Side-chain swaps in a minibinder against a bacterial HTH cro/C1-type domain-containing protein

The target was a bacterial HTH cro/C1-type domain-containing protein.

Target sequence: MSFELVVKNGKTFALVPVTEYEDALAEMELHDDLRTFAAAKARLDAGEDEAIPLSIVTRRLSGENPVKIWREYRQITQEQLAQTSGVSRGMIGGIEAGHKQAGVATLKKLATALKCDFGNLA

Starting binder sequence: MTRRYRATVVDEDGERTVFEVELPAGDPDEFPVLVVPSDDGLRISVASPTVDLDAAASALQSAAAPLPATDAPLLVRLRRID

Every structure and outcome here reflects a computed view of the interface rather than a laboratory measurement.

The first step swapped binder Arg43 to Leu in strand 4 and Asp54 to Val in the helix. Arg43 had rested against target Ala51, Ile52 and Pro53 and hydrogen-bonded to Tyr73 and the Ala51 backbone, while Asp54 had touched target Leu61. In the prediction, the pair appeared to impair binding, and the starting design remained the incumbent. The variant could not be placed reliably. Leucine cannot supply the arginine's hydrogen bonds, which may have mattered, but the swaps were not separated.

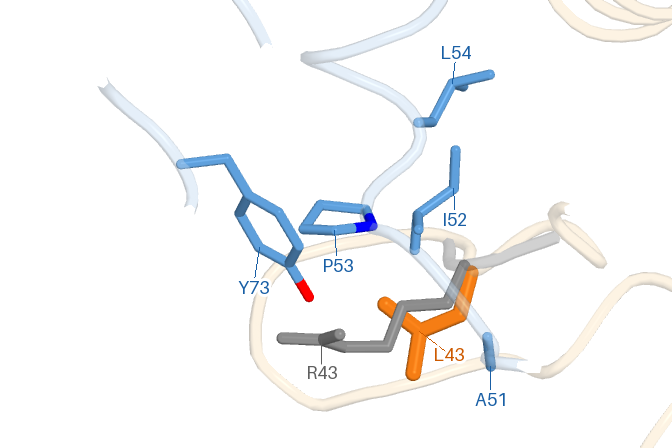
Binder Arg43 to Leu near target Ala51, Ile52, Pro53 and Tyr73, with the old side chain gray, the new one orange and target residues blue. Here and below, any dashes link polar atoms that lie close in one sampled model; some don't hold up in repeat predictions, and the text doesn't count them.

The second step combined binder Pro73 to Ala, in a loop, with Arg77 to Gly, in strand 5. Pro73 had grazed target Phe37 and Lys41; Arg77 had formed salt bridges with target Asp32 and Asp33 and a hydrogen bond to Thr36. What the pair produced was far weaker predicted binding, and it was dropped. No dependable bound structure emerged. Glycine removes all side-chain contact and tends to destabilize strands, although the loss of proline may also have contributed.

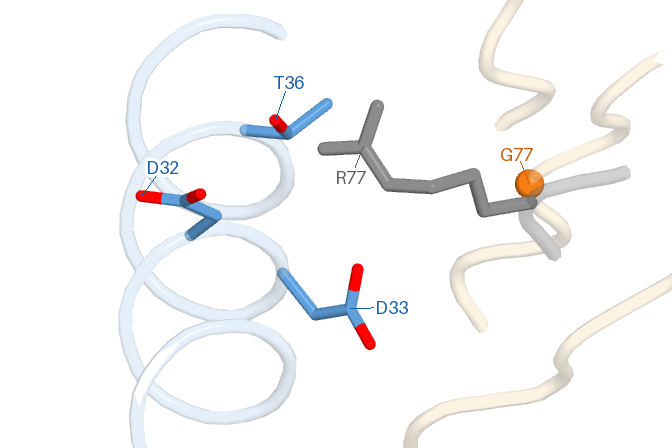
Binder Arg77 to Gly beside target Asp32, Asp33 and Thr36.

The third step changed Ser58 to Arg and Leu60 to Val in the binder's helix. Ser58 had brushed target Leu61, and Leu60 had leaned on target Leu54. These swaps greatly strengthened modelled binding, and the variant became the incumbent. Arg58 and Val60 touched those respective leucines only lightly. Elsewhere, binder Val10 shifted from target Asp33 to Leu34, and binder Arg16 lost its salt bridge with target Glu29. The contacts did not explain the gain, and neither swap could be credited alone.

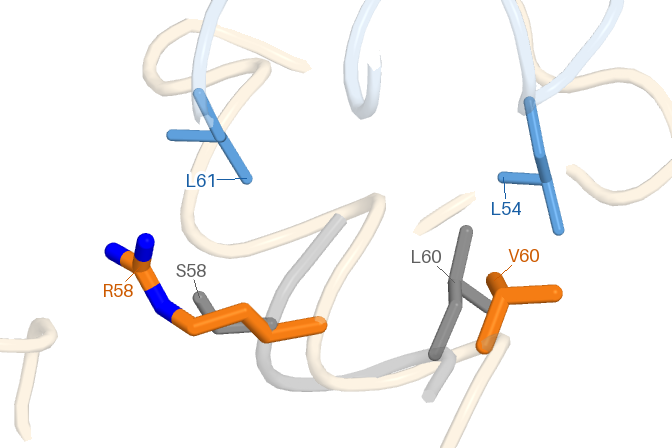
Binder Ser58 to Arg and Leu60 to Val with target Leu54 and Leu61.

In the same helix, binder Gln61 to Arg replaced a residue that had skimmed target Leu54 and Thr58. The swap appeared to have little effect on predicted binding and was not kept. Arg61 settled against target Leu54, and binder Arg16 regained its salt bridge, but the added contacts brought no evident benefit.

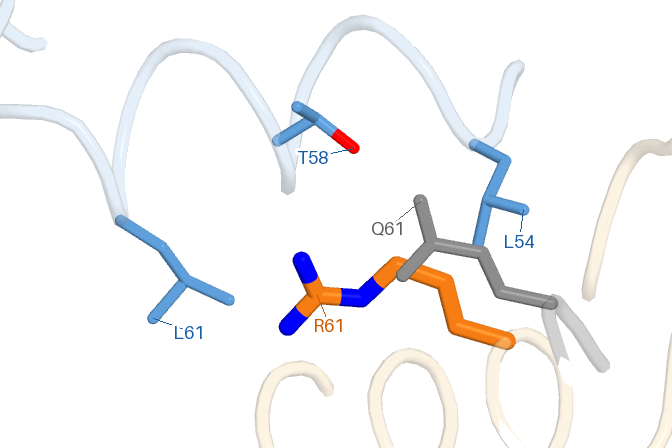
Binder Gln61 to Arg near target Leu54, Thr58 and Leu61.

The fifth step swapped binder Leu75 to Asp in strand 5, where leucine had lain against target Asp33, Thr36 and Phe37. The result was much weaker computed binding, and the incumbent stood. The model found no convincing placement. A charged group was probably a poor substitute for a nonpolar side chain beside the phenylalanine ring.

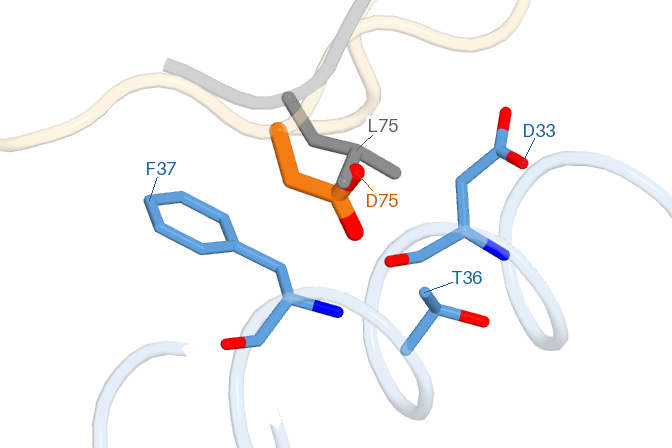
Binder Leu75 to Asp, laid onto the earlier design's pose, with target Asp33, Thr36 and Phe37.

Next, binder Arg77 to Ile replaced the side chain that bridged target Asp32 and Asp33 and hydrogen-bonded to Thr36. This left expected binding essentially as it was, and the incumbent was retained. Ile77 lay against target Asp33, which binder Leu75 no longer touched, and binder Arg16 again paired with target Glu29. The salt bridges of Arg77 thus seemed dispensable, at least with a bulky, strand-favoring replacement.

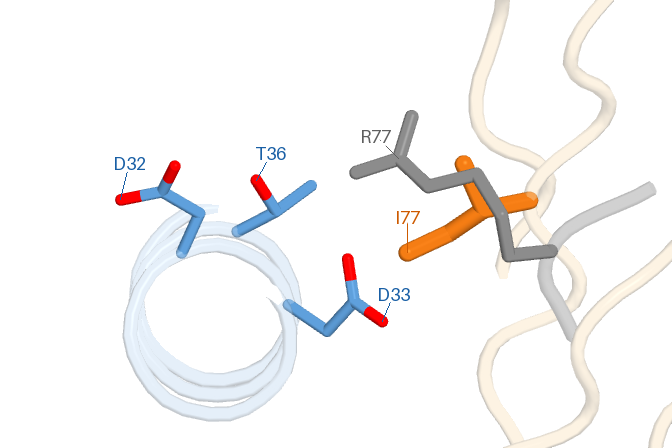
Binder Arg77 to Ile beside target Asp32, Asp33 and Thr36.

The seventh step, binder Pro49 to Asn, altered a loop residue with no persistent target contact. It appeared to make no real difference to modelled binding and was set aside. Asn49 likewise made no lasting contact, consistent with a position outside the interface.

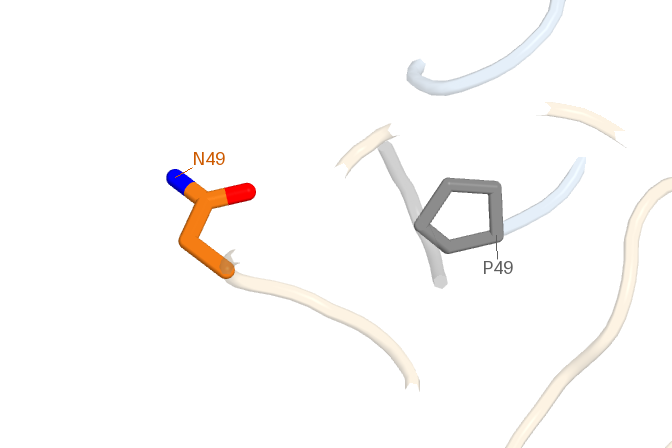
Binder Pro49 to Asn, with the old binder laid onto the new pose and no target residue close enough to draw.

The eighth step swapped binder Leu75 to Arg, at the contact with target Asp33, Thr36 and Phe37. What this produced was weaker predicted binding, so leucine stayed. Arg75 kept only the Phe37 contact. Binder Pro32 and Ala47 also met that ring, whereas binder Glu12 left it and binder Arg6 lost its salt bridge with target Glu29. Arginine formed no salt bridge with the nearby aspartate, suggesting that nonpolar fit mattered more here than complementary charge.

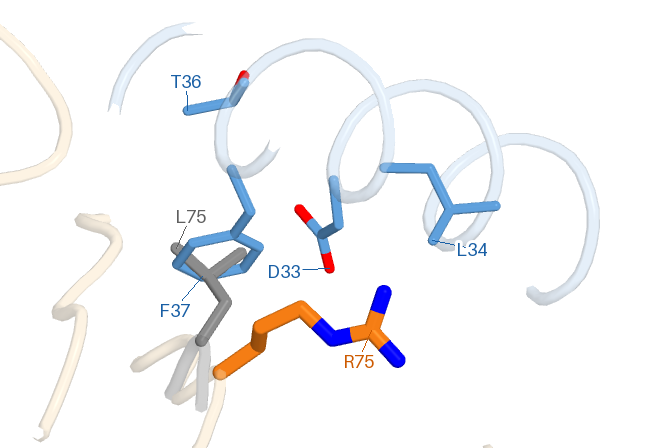
Binder Leu75 to Arg with target Asp33, Leu34, Thr36 and Phe37.

In strand 3, binder Pro32 to Ala replaced a residue that had sat against target Thr36. The swap strengthened computed binding and was carried forward. Ala32 only grazed Thr36, while binder Asp54 gained contact with target Arg60 and binder Val10 returned to target Asp33. Binder Arg79 lost its salt bridge to that aspartate. The contacts offered no clear explanation, though alanine may have suited the strand better than proline, which restricts the backbone and lacks an amide hydrogen.

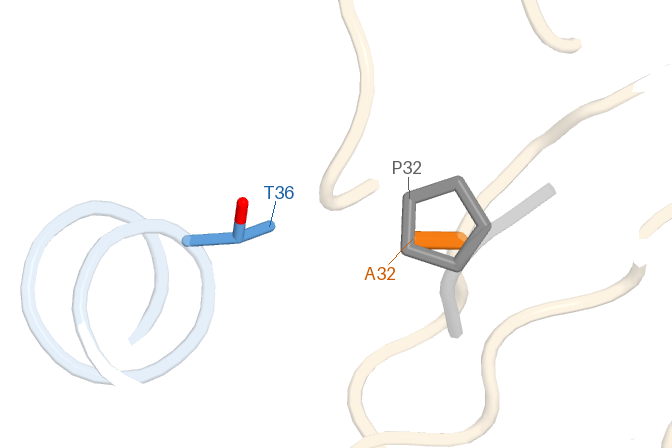
Binder Pro32 to Ala beside target Thr36.

The tenth step, binder Leu75 to Val, shortened the side chain spanning target Asp33, Thr36 and Phe37. It appeared to impair binding in the model and was not adopted. Val75 reached only Phe37, although binder Pro73 gained contact with target Lys41. Nonpolar character alone seemed insufficient; leucine's reach probably mattered too.

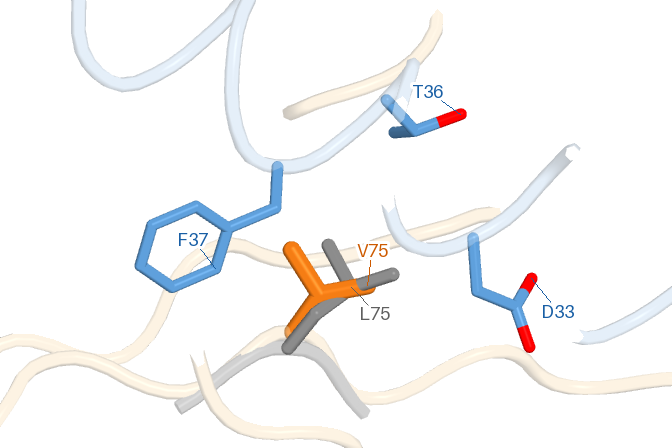
Binder Leu75 to Val with target Asp33, Thr36 and Phe37.

Binder Asp54 to Arg then reversed the charge of a helix residue that touched target Arg60 and Leu61 and formed a salt bridge with the former. The outcome was practically unaltered predicted binding, and the incumbent remained. Arg54 kept both neighbors despite the like charge of Arg60. Binder Arg79 regained its bridge to target Asp33, while binder Glu30 approached the similarly charged target Asp32. Either these changes offset one another or the charge at position 54 counted for little.

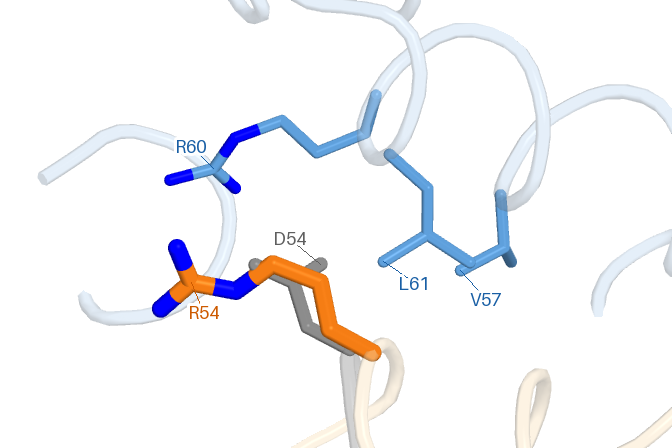
Binder Asp54 to Arg near target Val57, Arg60 and Leu61.

The twelfth step paired binder Ile44 to Arg, in strand 4, with Leu53 to Pro, in the helix. Ile44 had shared a backbone hydrogen bond with target Ile52 and touched target Leu54, and Leu53 had rested on target Val57. The pair sharply weakened modelled binding and was discarded. Arg44 touched Ile52 without the backbone bond, Pro53 met target Asn120, and binder Arg43 lost its hydrogen bond to target Ala51. Disturbed strand pairing, a helix distorted by proline, or both could have been responsible.

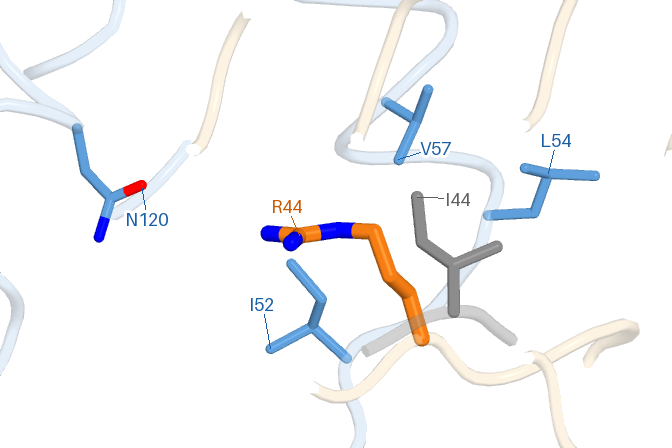
Binder Ile44 to Arg with target Ile52, Leu54, Val57 and Asn120.

In strand 2, binder Glu15 to Arg changed a residue that had no regular partner on the target. The swap appeared to have almost no effect on expected binding and was not retained. Arg15 found no partner either, which probably explained why the charge reversal was tolerated.

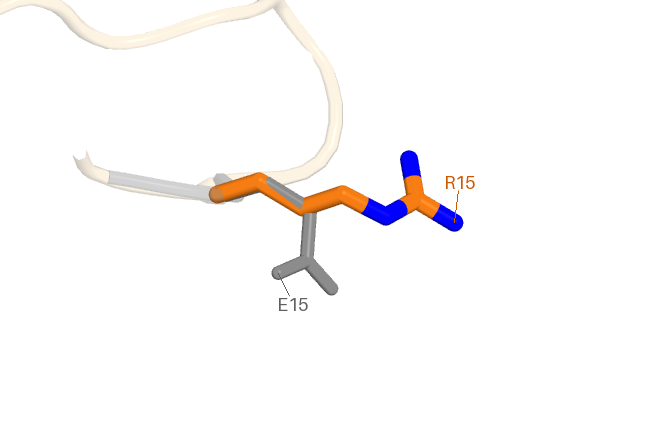
Binder Glu15 to Arg, with no target residue near enough to show.

The fourteenth step swapped binder Leu34 to Met in strand 3, where leucine had nestled against target Phe37, Ala40 and Leu44. What it produced was much the same computed binding, and the incumbent stood. Met34 kept Phe37 and Ala40 and traded Leu44 for target Lys41, suggesting that either nonpolar side chain could cover this patch.

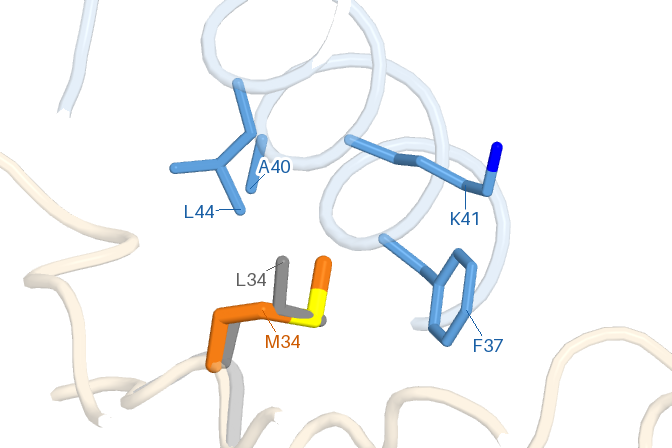
Binder Leu34 to Met with target Phe37, Ala40, Lys41 and Leu44.

Binder Val51 to Ala next trimmed a loop residue without sustained target contact. This strengthened predicted binding, and the variant became the incumbent. The new alanine did not engage the target either, and binder Val10 lost its contact with target Asp33. The contacts did not account for the gain; an indirect effect on the loop leading into the helix was possible.

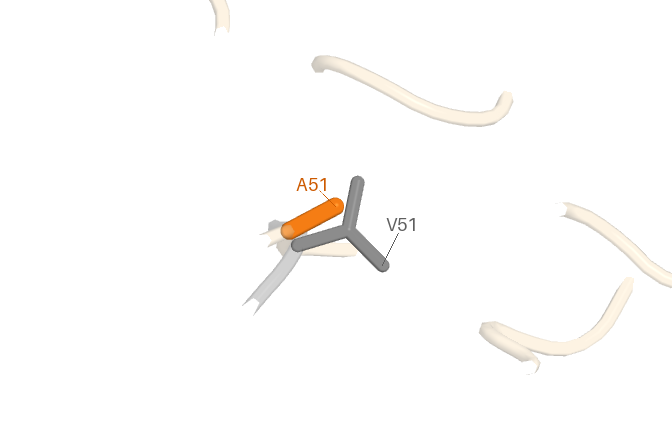
Binder Val51 to Ala, with no target residue within drawing distance.

The sixteenth step, binder Leu75 to Lys, again replaced the residue lying across target Asp33, Thr36 and Phe37. It appeared to impair modelled binding severely and was rejected. No trustworthy arrangement of the complex was obtained. As with aspartate and arginine, the likely cost was putting a charge where leucine had fitted closely.

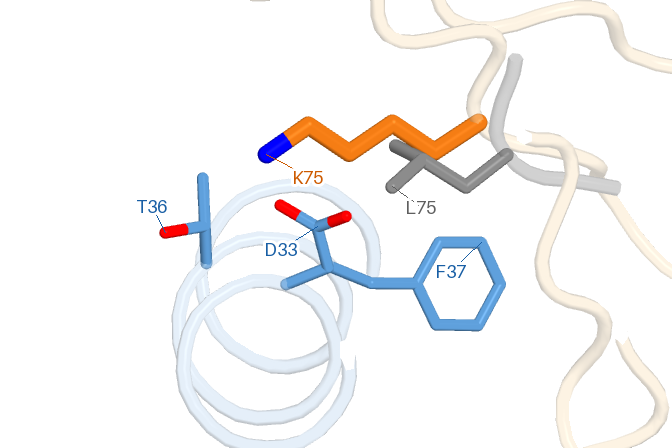
Binder Leu75 to Lys with target Asp33, Thr36 and Phe37.

The seventeenth step swapped binder Ile44 to Leu, at the residue whose backbone paired with target Ile52. It yielded essentially unaltered predicted binding, and isoleucine was kept. The leucine preserved the backbone hydrogen bond, while binder Ser45 gained contact with target Leu44 and a hydrogen bond to target Asp49. A similar nonpolar side chain seemed acceptable while the pairing held.

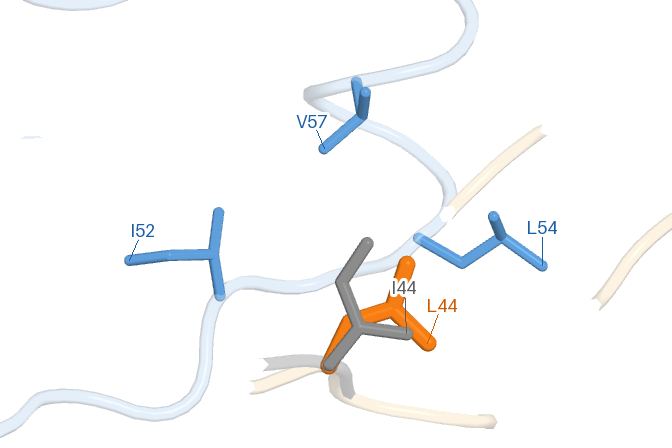
Binder Ile44 to Leu near target Ile52, Leu54 and Val57.

The best design carried Pro32 to Ala, Val51 to Ala, Ser58 to Arg and Leu60 to Val. It was predicted to bind far better than the starting design, with a confidently modelled interface.

Final binder sequence: MTRRYRATVVDEDGERTVFEVELPAGDPDEFAVLVVPSDDGLRISVASPTADLDAAARAVQSAAAPLPATDAPLLVRLRRID

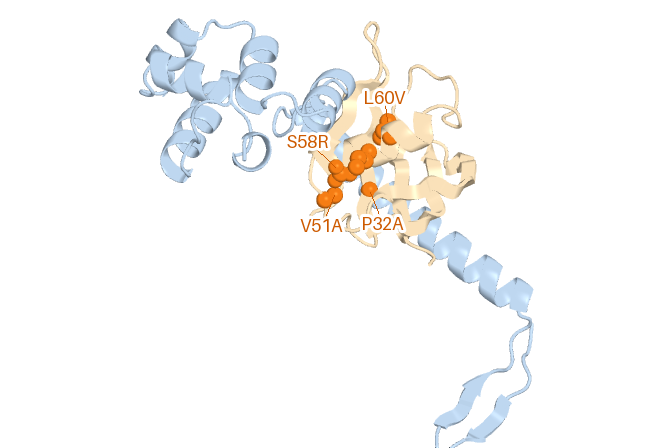
The whole final complex, with the target pale blue, the binder pale orange and side chains that differ from the start as orange spheres.

Overall, the predictions favored a binder that covered the target helix around Phe37 with nonpolar side chains. Binder position 75 called for leucine over valine, aspartate, arginine or lysine, whereas position 34 accepted leucine or methionine. Binder Arg6, Arg77 and Arg79 faced the target's acidic patch of Glu29, Asp32 and Asp33, although isoleucine served about as well at 77. The backbones of binder Leu42 and Ile44 paired with target Leu54 and Ile52, with leucine also tolerated at 44 and binder Arg43 adding hydrogen bonds. In the binder's helix, Leu53 met target Ile52, Val57 and Trp70, while Asp54 and Arg58 lay against target Leu61.

The predictions also favored alanine at binder positions 32 and 51, and Arg58 together with Val60, for reasons the contacts left unclear. They disfavored the binder combinations Leu43 with Val54, Ala73 with Gly77, and Arg44 with Pro53, and gave no reward for introducing arginine at positions 15, 54 or 61.